User: The target is an NTPase from Caldanaerobacter subterraneus.

Target sequence: MGKVNMITGDINNGKTTKLIEIFEDKNTNEIDGIVSVKVFDERTGEFIGYNLQKLSDNSKVTLCILKEKYHDNFDNFFEFGRFIFSEKAFEFAESVIKELIKEKEVISIIIDEIGELEAQGKGFANAFEMAISSNKEVYIGINPKNIVKIVNKFRITNYTIIPIVKAGK

Starting minibinder sequence: SKEEMLALLDEMEDEADRQQFAIDAVIEMVLHSTDEEYIKGLEDLLEKMFDKKDALMAEIDALKEKIAQ

Predicted complex (target, then binder):
Amino acid sequence: MGKVNMITGDINNGKTTKLIEIFEDKNTNEIDGIVSVKVFDERTGEFIGYNLQKLSDNSKVTLCILKEKYHDNFDNFFEFGRFIFSEKAFEFAESVIKELIKEKEVISIIIDEIGELEAQGKGFANAFEMAISSNKEVYIGINPKNIVKIVNKFRITNYTIIPIVKAGK
Amino acid sequence: SKEEMLALLDEMEDEADRQQFAIDAVIEMVLHSTDEEYIKGLEDLLEKMFDKKDALMAEIDALKEKIAQ
């Protein structure tokens, strides 16, 4: 089992930014993964939901849309919290992780984010299980409230908790 | 003043960092224990620590919003 680096923070606490920085700091042939990126309405500036994006080539799919802004966008979907989630996004995530596991140059895999949905065996759970079983290093974004249940569910024995620390201005 | 609000924000964010380090330490204690009664006590403590940090983060967010006006 490869090491799981847990970038911890609350919602909007810079987890995705930190994961992108880690991707940019390493040799891009050696690291790749998926991140959840906020989507805003271009005209109103209002938050709409998230896209799931592959870091190396910026390919992306719609991950989820706020319930009140959803207009029958997805063929297969489910509700969780404030959002309607696309099943296609999780299929995209699994496809990406399967590809990265086979690439010899890839040493590290990024998955943003692992949380309540994955604690229930949904969302990125299958992609995450494949990644940690591959002996590659894994970086995840995770809310501290979910760490104990995620470590226990996936039987993670080799991990490091890395909190987001505010740099001085 | 805006200068006073920025100074307060900086101190609040430092406190948030300290609370997060404490939370992480207790999480590690849970993960390295097999004693169910001890784990339950630690999880009760974590719940309180999460509530305290949530309140601080809400105050930080409100202050950031006020500064942005």

Model: Every structure here comes from a prediction model, and every effect on binding is a judgment computed from it, not a measurement.

User: What does M57N do? The binder's M57, in helix 2, only grazes the target's D10.

Model: Predicted binding is unchanged. N57 donates a hydrogen bond to the target's D10, but a bond at the edge of the interface may gain little over bonding to water. The starting design remains the baseline.

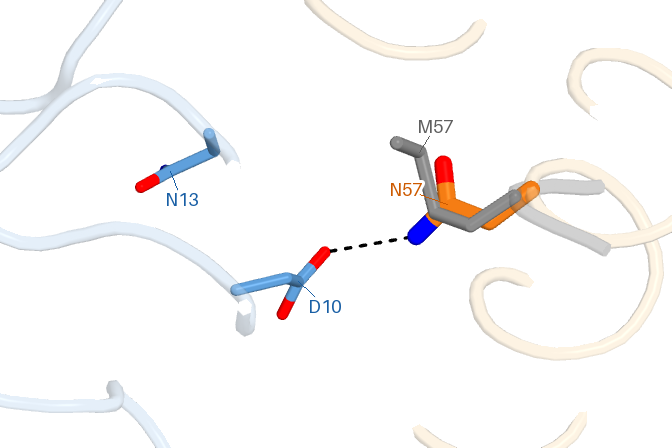
Close-up of M57N near target D10 and N13, with the old side chain in gray, the new one in orange and target residues in blue. Only one of the repeated predictions is pictured each time, with dashes for its possible hydrogen bonds; the text goes by what most predictions agree on, which may be fewer bonds.

User: What about D10N+L31Y in helix 1? The binder's own D10 forms a salt bridge with target K166, and L31 rests against target V148, V151 and Y159.

Model: Predicted binding is greatly reduced, so the pair is dropped. The binder adopts a different pose, in which neither new residue holds a steady contact. Losing the charge could matter, as could forcing a large ring into leucine's place, but this mutant cannot separate the two.

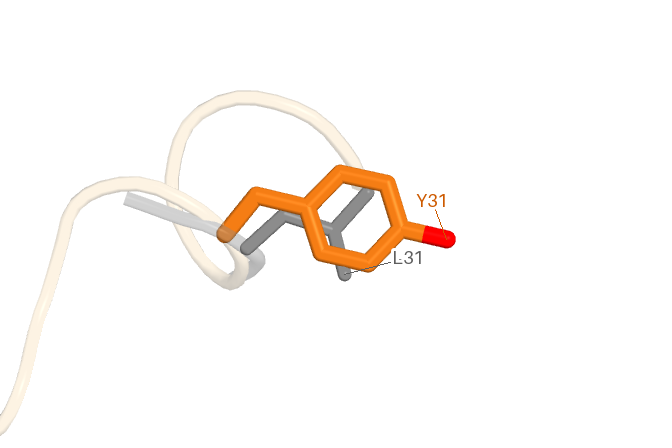
Close-up of L31Y, with the old binder laid onto the new pose and no target residue near enough to draw.

User: How does E13V+F21Q fare? In helix 1, E13 lies against the target's K166, while F21 covers its P163 and V165.

Model: The pair is computed to be unfavorable and is not kept. V13 meets target A167 and K169 instead, and Q21 has no stable partner. Replacing a ring on a nonpolar surface with a polar amide is a plausible cause, though E13V may contribute.

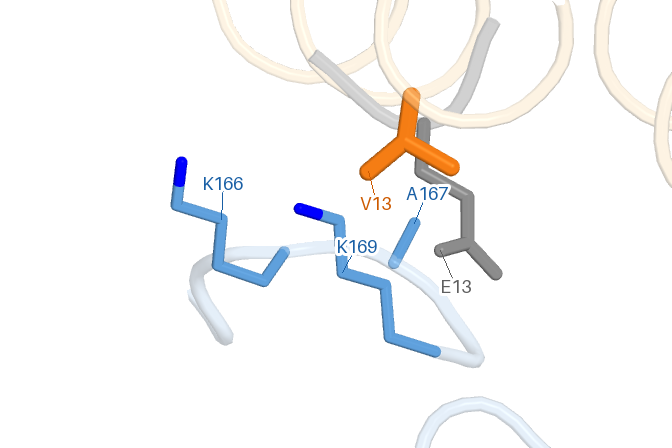
Close-up of E13V with target K166, A167 and K169.

User: And D10E+K53R? Binder D10 pairs with target K166, and binder K53, in helix 2, pairs with target D10.

Model: Both charges are preserved, yet predicted binding is reduced, and the baseline stays. R53 keeps the salt bridge, but E10 hardly reaches K166, and binder D17 loses its packing against target V165. The longer side chains may fit less well, although neither can be blamed individually.

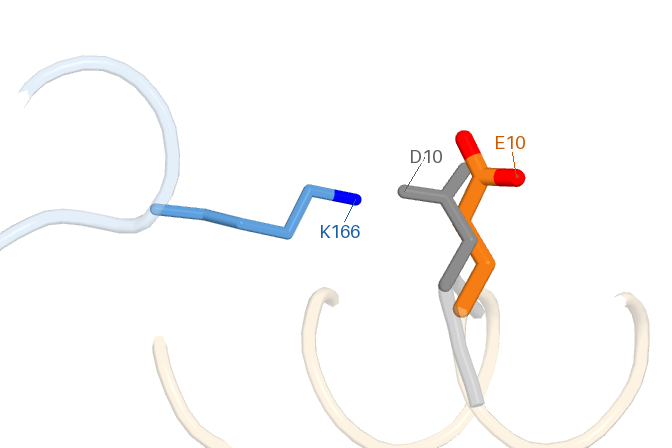
Close-up of D10E with target K166.

User: Binder D14, in helix 1, also forms a salt bridge with target K166. What happens with D14S?

Model: This leaves predicted binding about the same, and the mutation is not adopted. S14 gives up the bridge and just brushes target A167. That bridge seems dispensable, perhaps because binder D10 is also available to pair with the lysine.

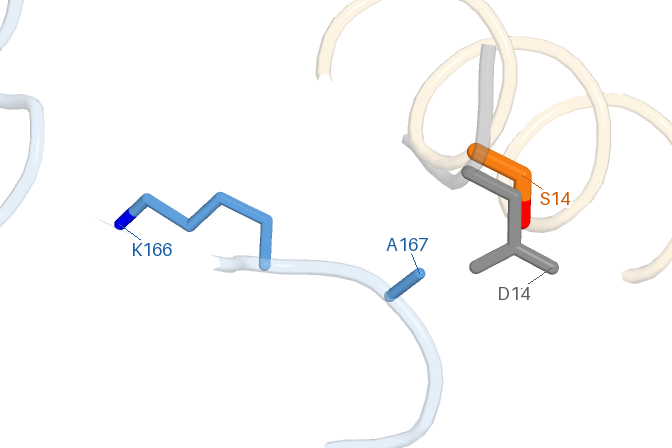
Close-up of D14S with target K166 and A167.

User: What is the effect of E13Q+K53V? Binder E13 leans on target K166, and K53 has its salt bridge to target D10.

Model: Predicted binding is essentially unchanged, so the baseline stands. Q13 still leans on K166, while V53 makes no lasting contact. Unless the two effects cancel, neither the charge at 13 nor the bridge from 53 appears to contribute much.

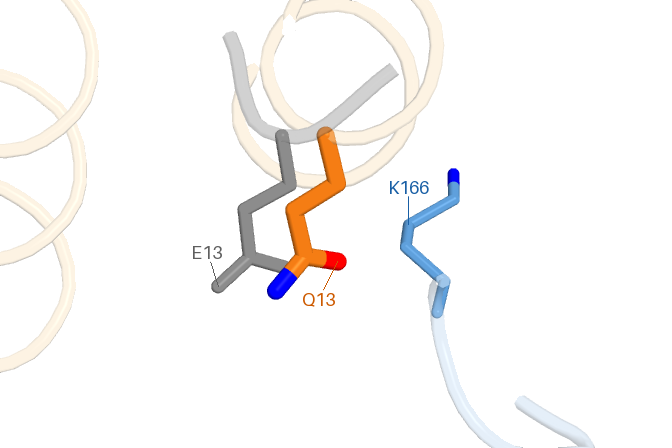
Close-up of E13Q with target K166.

User: What does L31T do by itself? The leucine, near the end of helix 1, contacts target V148, V151 and Y159.

Model: It is computed to be strongly unfavorable and is discarded. The model cannot place the binder with confidence. Threonine is shorter and more polar, so it probably leaves this hydrophobic patch poorly covered. Together with the tyrosine mutant, this suggests a need for a nonpolar side chain of about leucine's size.

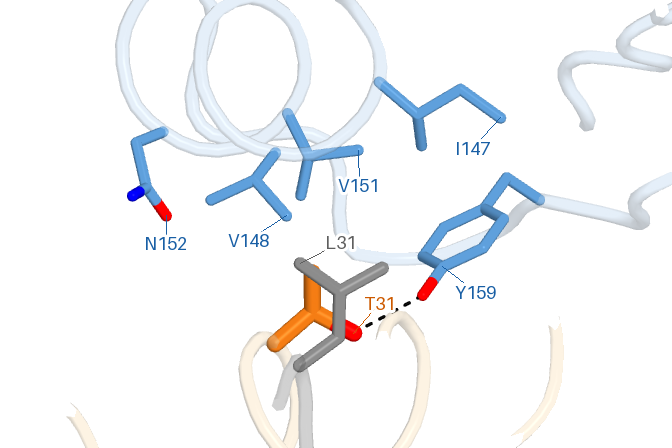
Close-up of L31T with target I147, V148, V151, N152 and Y159.

User: How about I27F? Binder I27, in helix 1, sits against P144 and I147 of a target helix.

Model: Predicted binding is sharply reduced, and I27 stays. No reliable pose emerges. Phenylalanine is hydrophobic too, so the likely problem is shape: a broad, rigid ring may not fit where isoleucine does.

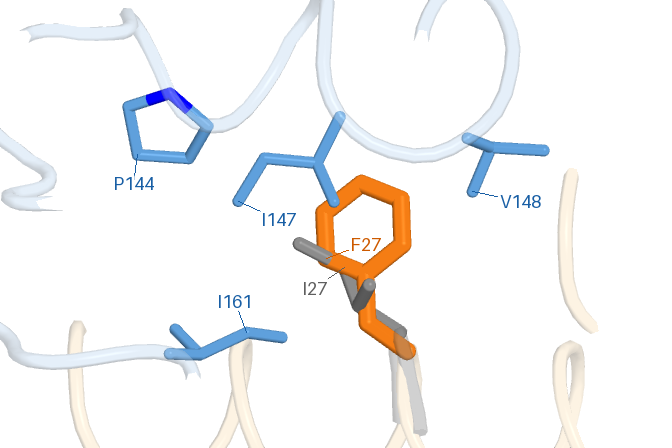
Close-up of I27F laid onto the earlier design's pose, with target P144, I147, V148 and I161.

User: What comes of I23F+I27Y? Binder I23 has only a glancing contact with target P144, and I27, a turn further along, packs against P144 and I147.

Model: The combination is computed to be highly unfavorable and is set aside. The pose shifts, leaving both rings without consistent target contacts. This agrees with position 27 having no room for an aromatic residue, but says little about I23F alone.

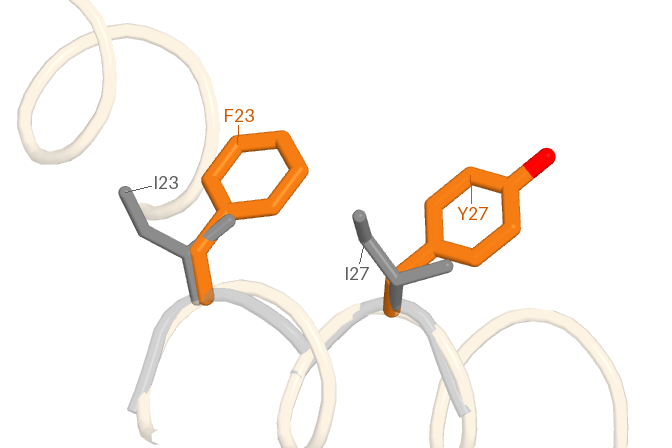
Close-up of I23F+I27Y, with the old binder laid onto the new pose and no target residue near enough to draw.

User: And F21L+F50W? Binder F21 lies over target P163 and V165, and F50, in helix 2, over target P144 and K145.

Model: Predicted binding is reduced by a wide margin, so both phenylalanines remain. The binder's placement becomes uncertain. Leucine may cover too little surface, or tryptophan may crowd the target helix, and either could account for the result.

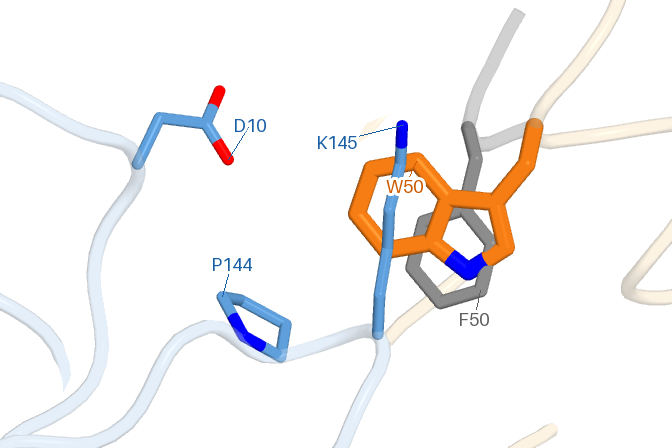
Close-up of F50W with target D10, P144 and K145.

User: Binder Q20, in helix 1, lightly touches target P144 and P163. What does Q20N do?

Model: It is computed to be unfavorable and is not carried forward. N20 keeps no steady contact with the target. Asparagine is one carbon shorter and still polar, so it probably falls short of the two prolines.

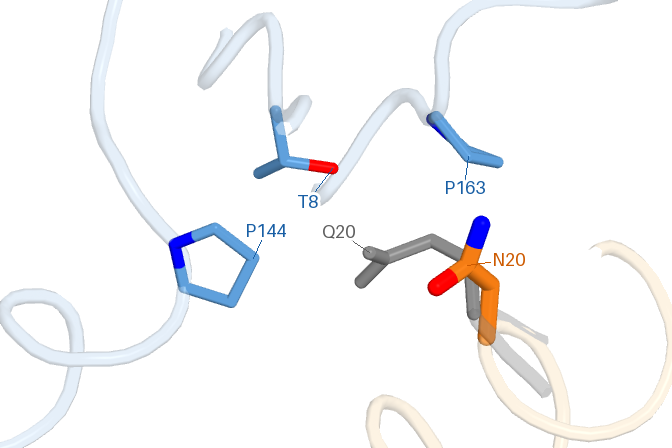
Close-up of Q20N with target T8, P144 and P163.

User: What about E43A? Binder E43, in helix 2, makes only a faint contact with target V148.

Model: Predicted binding is greatly reduced, and E43 is retained. The model finds no dependable pose, a loss that so slight a contact does not explain.

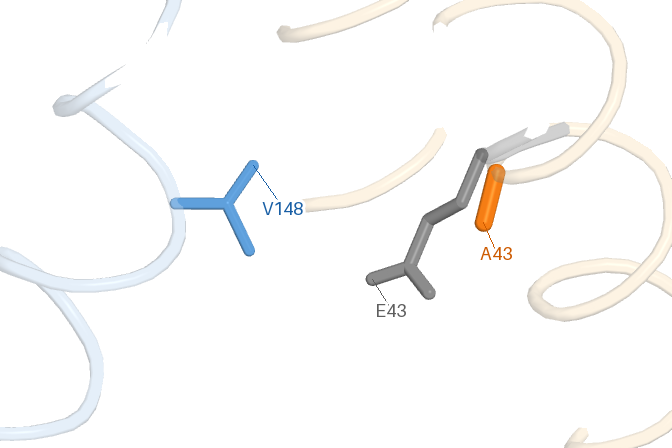
Close-up of E43A with target V148.

User: How does F50W+D54L turn out? In helix 2, F50 packs against target P144 and K145. D54 forms a salt bridge with K145 but also lies near the like charge of target D10.

Model: This pair is computed to be very unfavorable and is dropped. The binding pose is again uncertain. Both mutants containing W50 fare badly, which casts suspicion on its bulk. However, each has a second mutation, and here leucine removes a salt bridge along with the possible repulsion.

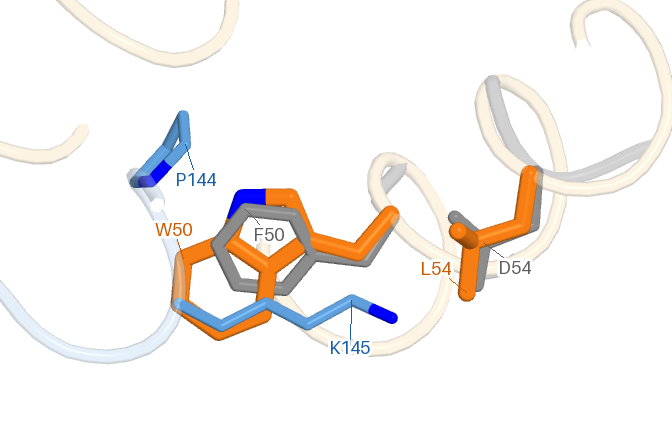
Close-up of F50W+D54L laid onto the earlier design's pose, with target P144 and K145.

User: What happens with Q20L+K53W? Binder Q20 skims target P144 and P163, and K53 is salt-bridged to target D10.

Model: Predicted binding is improved, and this mutant becomes the baseline. L20 packs against both prolines, while W53 lies against target G9, D10 and P144. Leucine suits the nonpolar proline rings, and tryptophan offers a broad face in exchange for a bridge that already looked expendable. Better burial is the likely reason, though the share of each mutation is unknown.

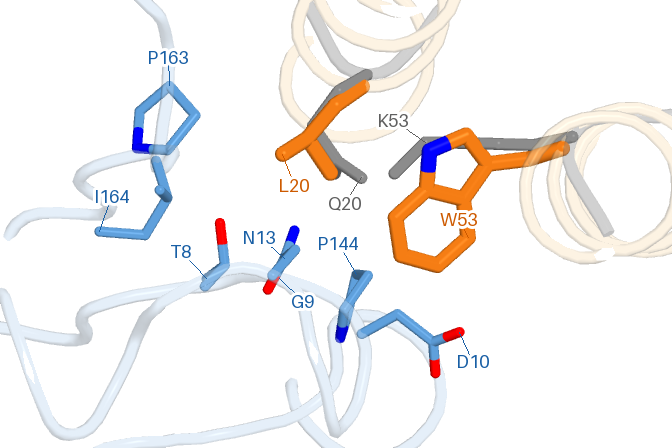
Close-up of Q20L+K53W with target T8, G9, D10, N13, P144, P163 and I164.

User: On that baseline, what does L20I do? Binder L20 now contacts target P144 and P163.

Model: Predicted binding is effectively unchanged, and L20 stays. I20 packs against the same prolines, suggesting that size and nonpolar character matter more here than where the side chain branches.

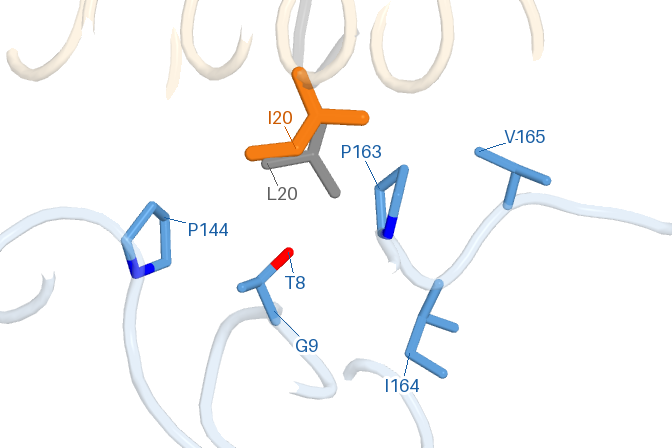
Close-up of L20I with target T8, G9, P144, P163, I164 and V165.

User: And D24V? Binder D24, in helix 1, rests against I161 on a target strand.

Model: Predicted binding is greatly improved, making this the new baseline. V24 contacts the same isoleucine, and the gain comes even though binder E28 loses its hydrogen bond to target Y159. Aspartate probably pays a price for shedding water beside a hydrophobic residue, whereas valine, of similar size, benefits from being buried.

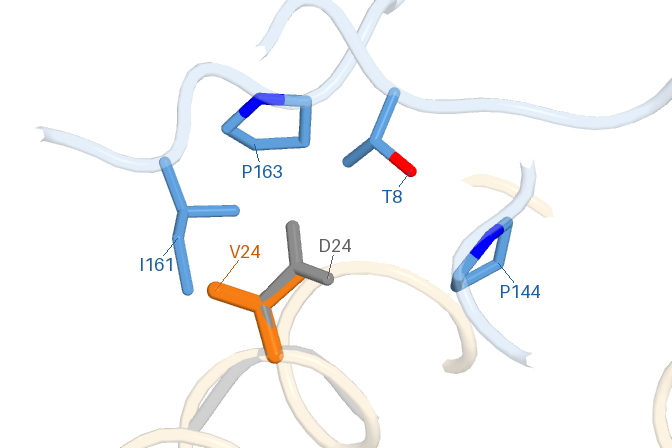
Close-up of D24V with target T8, P144, I161 and P163.

User: Which design is best overall?

Model: It is the one carrying Q20L+D24V+K53W, with a confidently modelled interface and predicted binding far better than the starting design's.

Its sequence is: SKEEMLALLDEMEDEADRQLFAIVAVIEMVLHSTDEEYIKGLEDLLEKMFDKWDALMAEIDALKEKIAQ

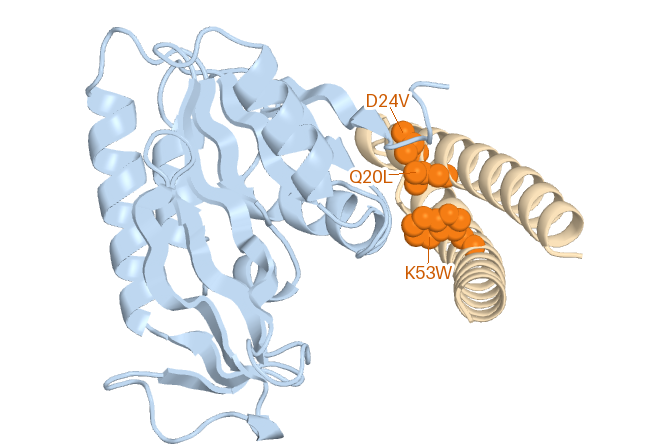
The whole final complex, with the target in pale blue, the binder in pale orange and the side chains that differ from the start as orange spheres.

User: What does this target want from a binder?

Model: The predictions favor a closely fitted hydrophobic stripe along binder helix 1. That means leucine or isoleucine at 20 against target P144 and P163, valine at 24 against I161, isoleucine at 27 against P144 and I147, and leucine at 31 against V148, V151 and Y159.

Aromatic residues flank that stripe, with binder F21 over target P163 and V165, F50 over P144 and K145, and W53 over G9, D10 and P144. The support for each is less direct, since these positions change only in pairs of mutations.

At the edges, the best design keeps the salt bridges from binder D10 to target K166 and from binder D54 to target K145. Binder positions 14 and 57 tolerate small polar replacements with no predicted gain, while E43 is worth keeping although its role is unclear.

The predictions argue against aromatic rings at 27, threonine at 31 and short polar or charged residues at 20 and 24, and more tentatively against tyrosine at 31, tryptophan at 50 and replacing F21. Above all, they favor covering the target's nonpolar surface with nonpolar side chains of the right size.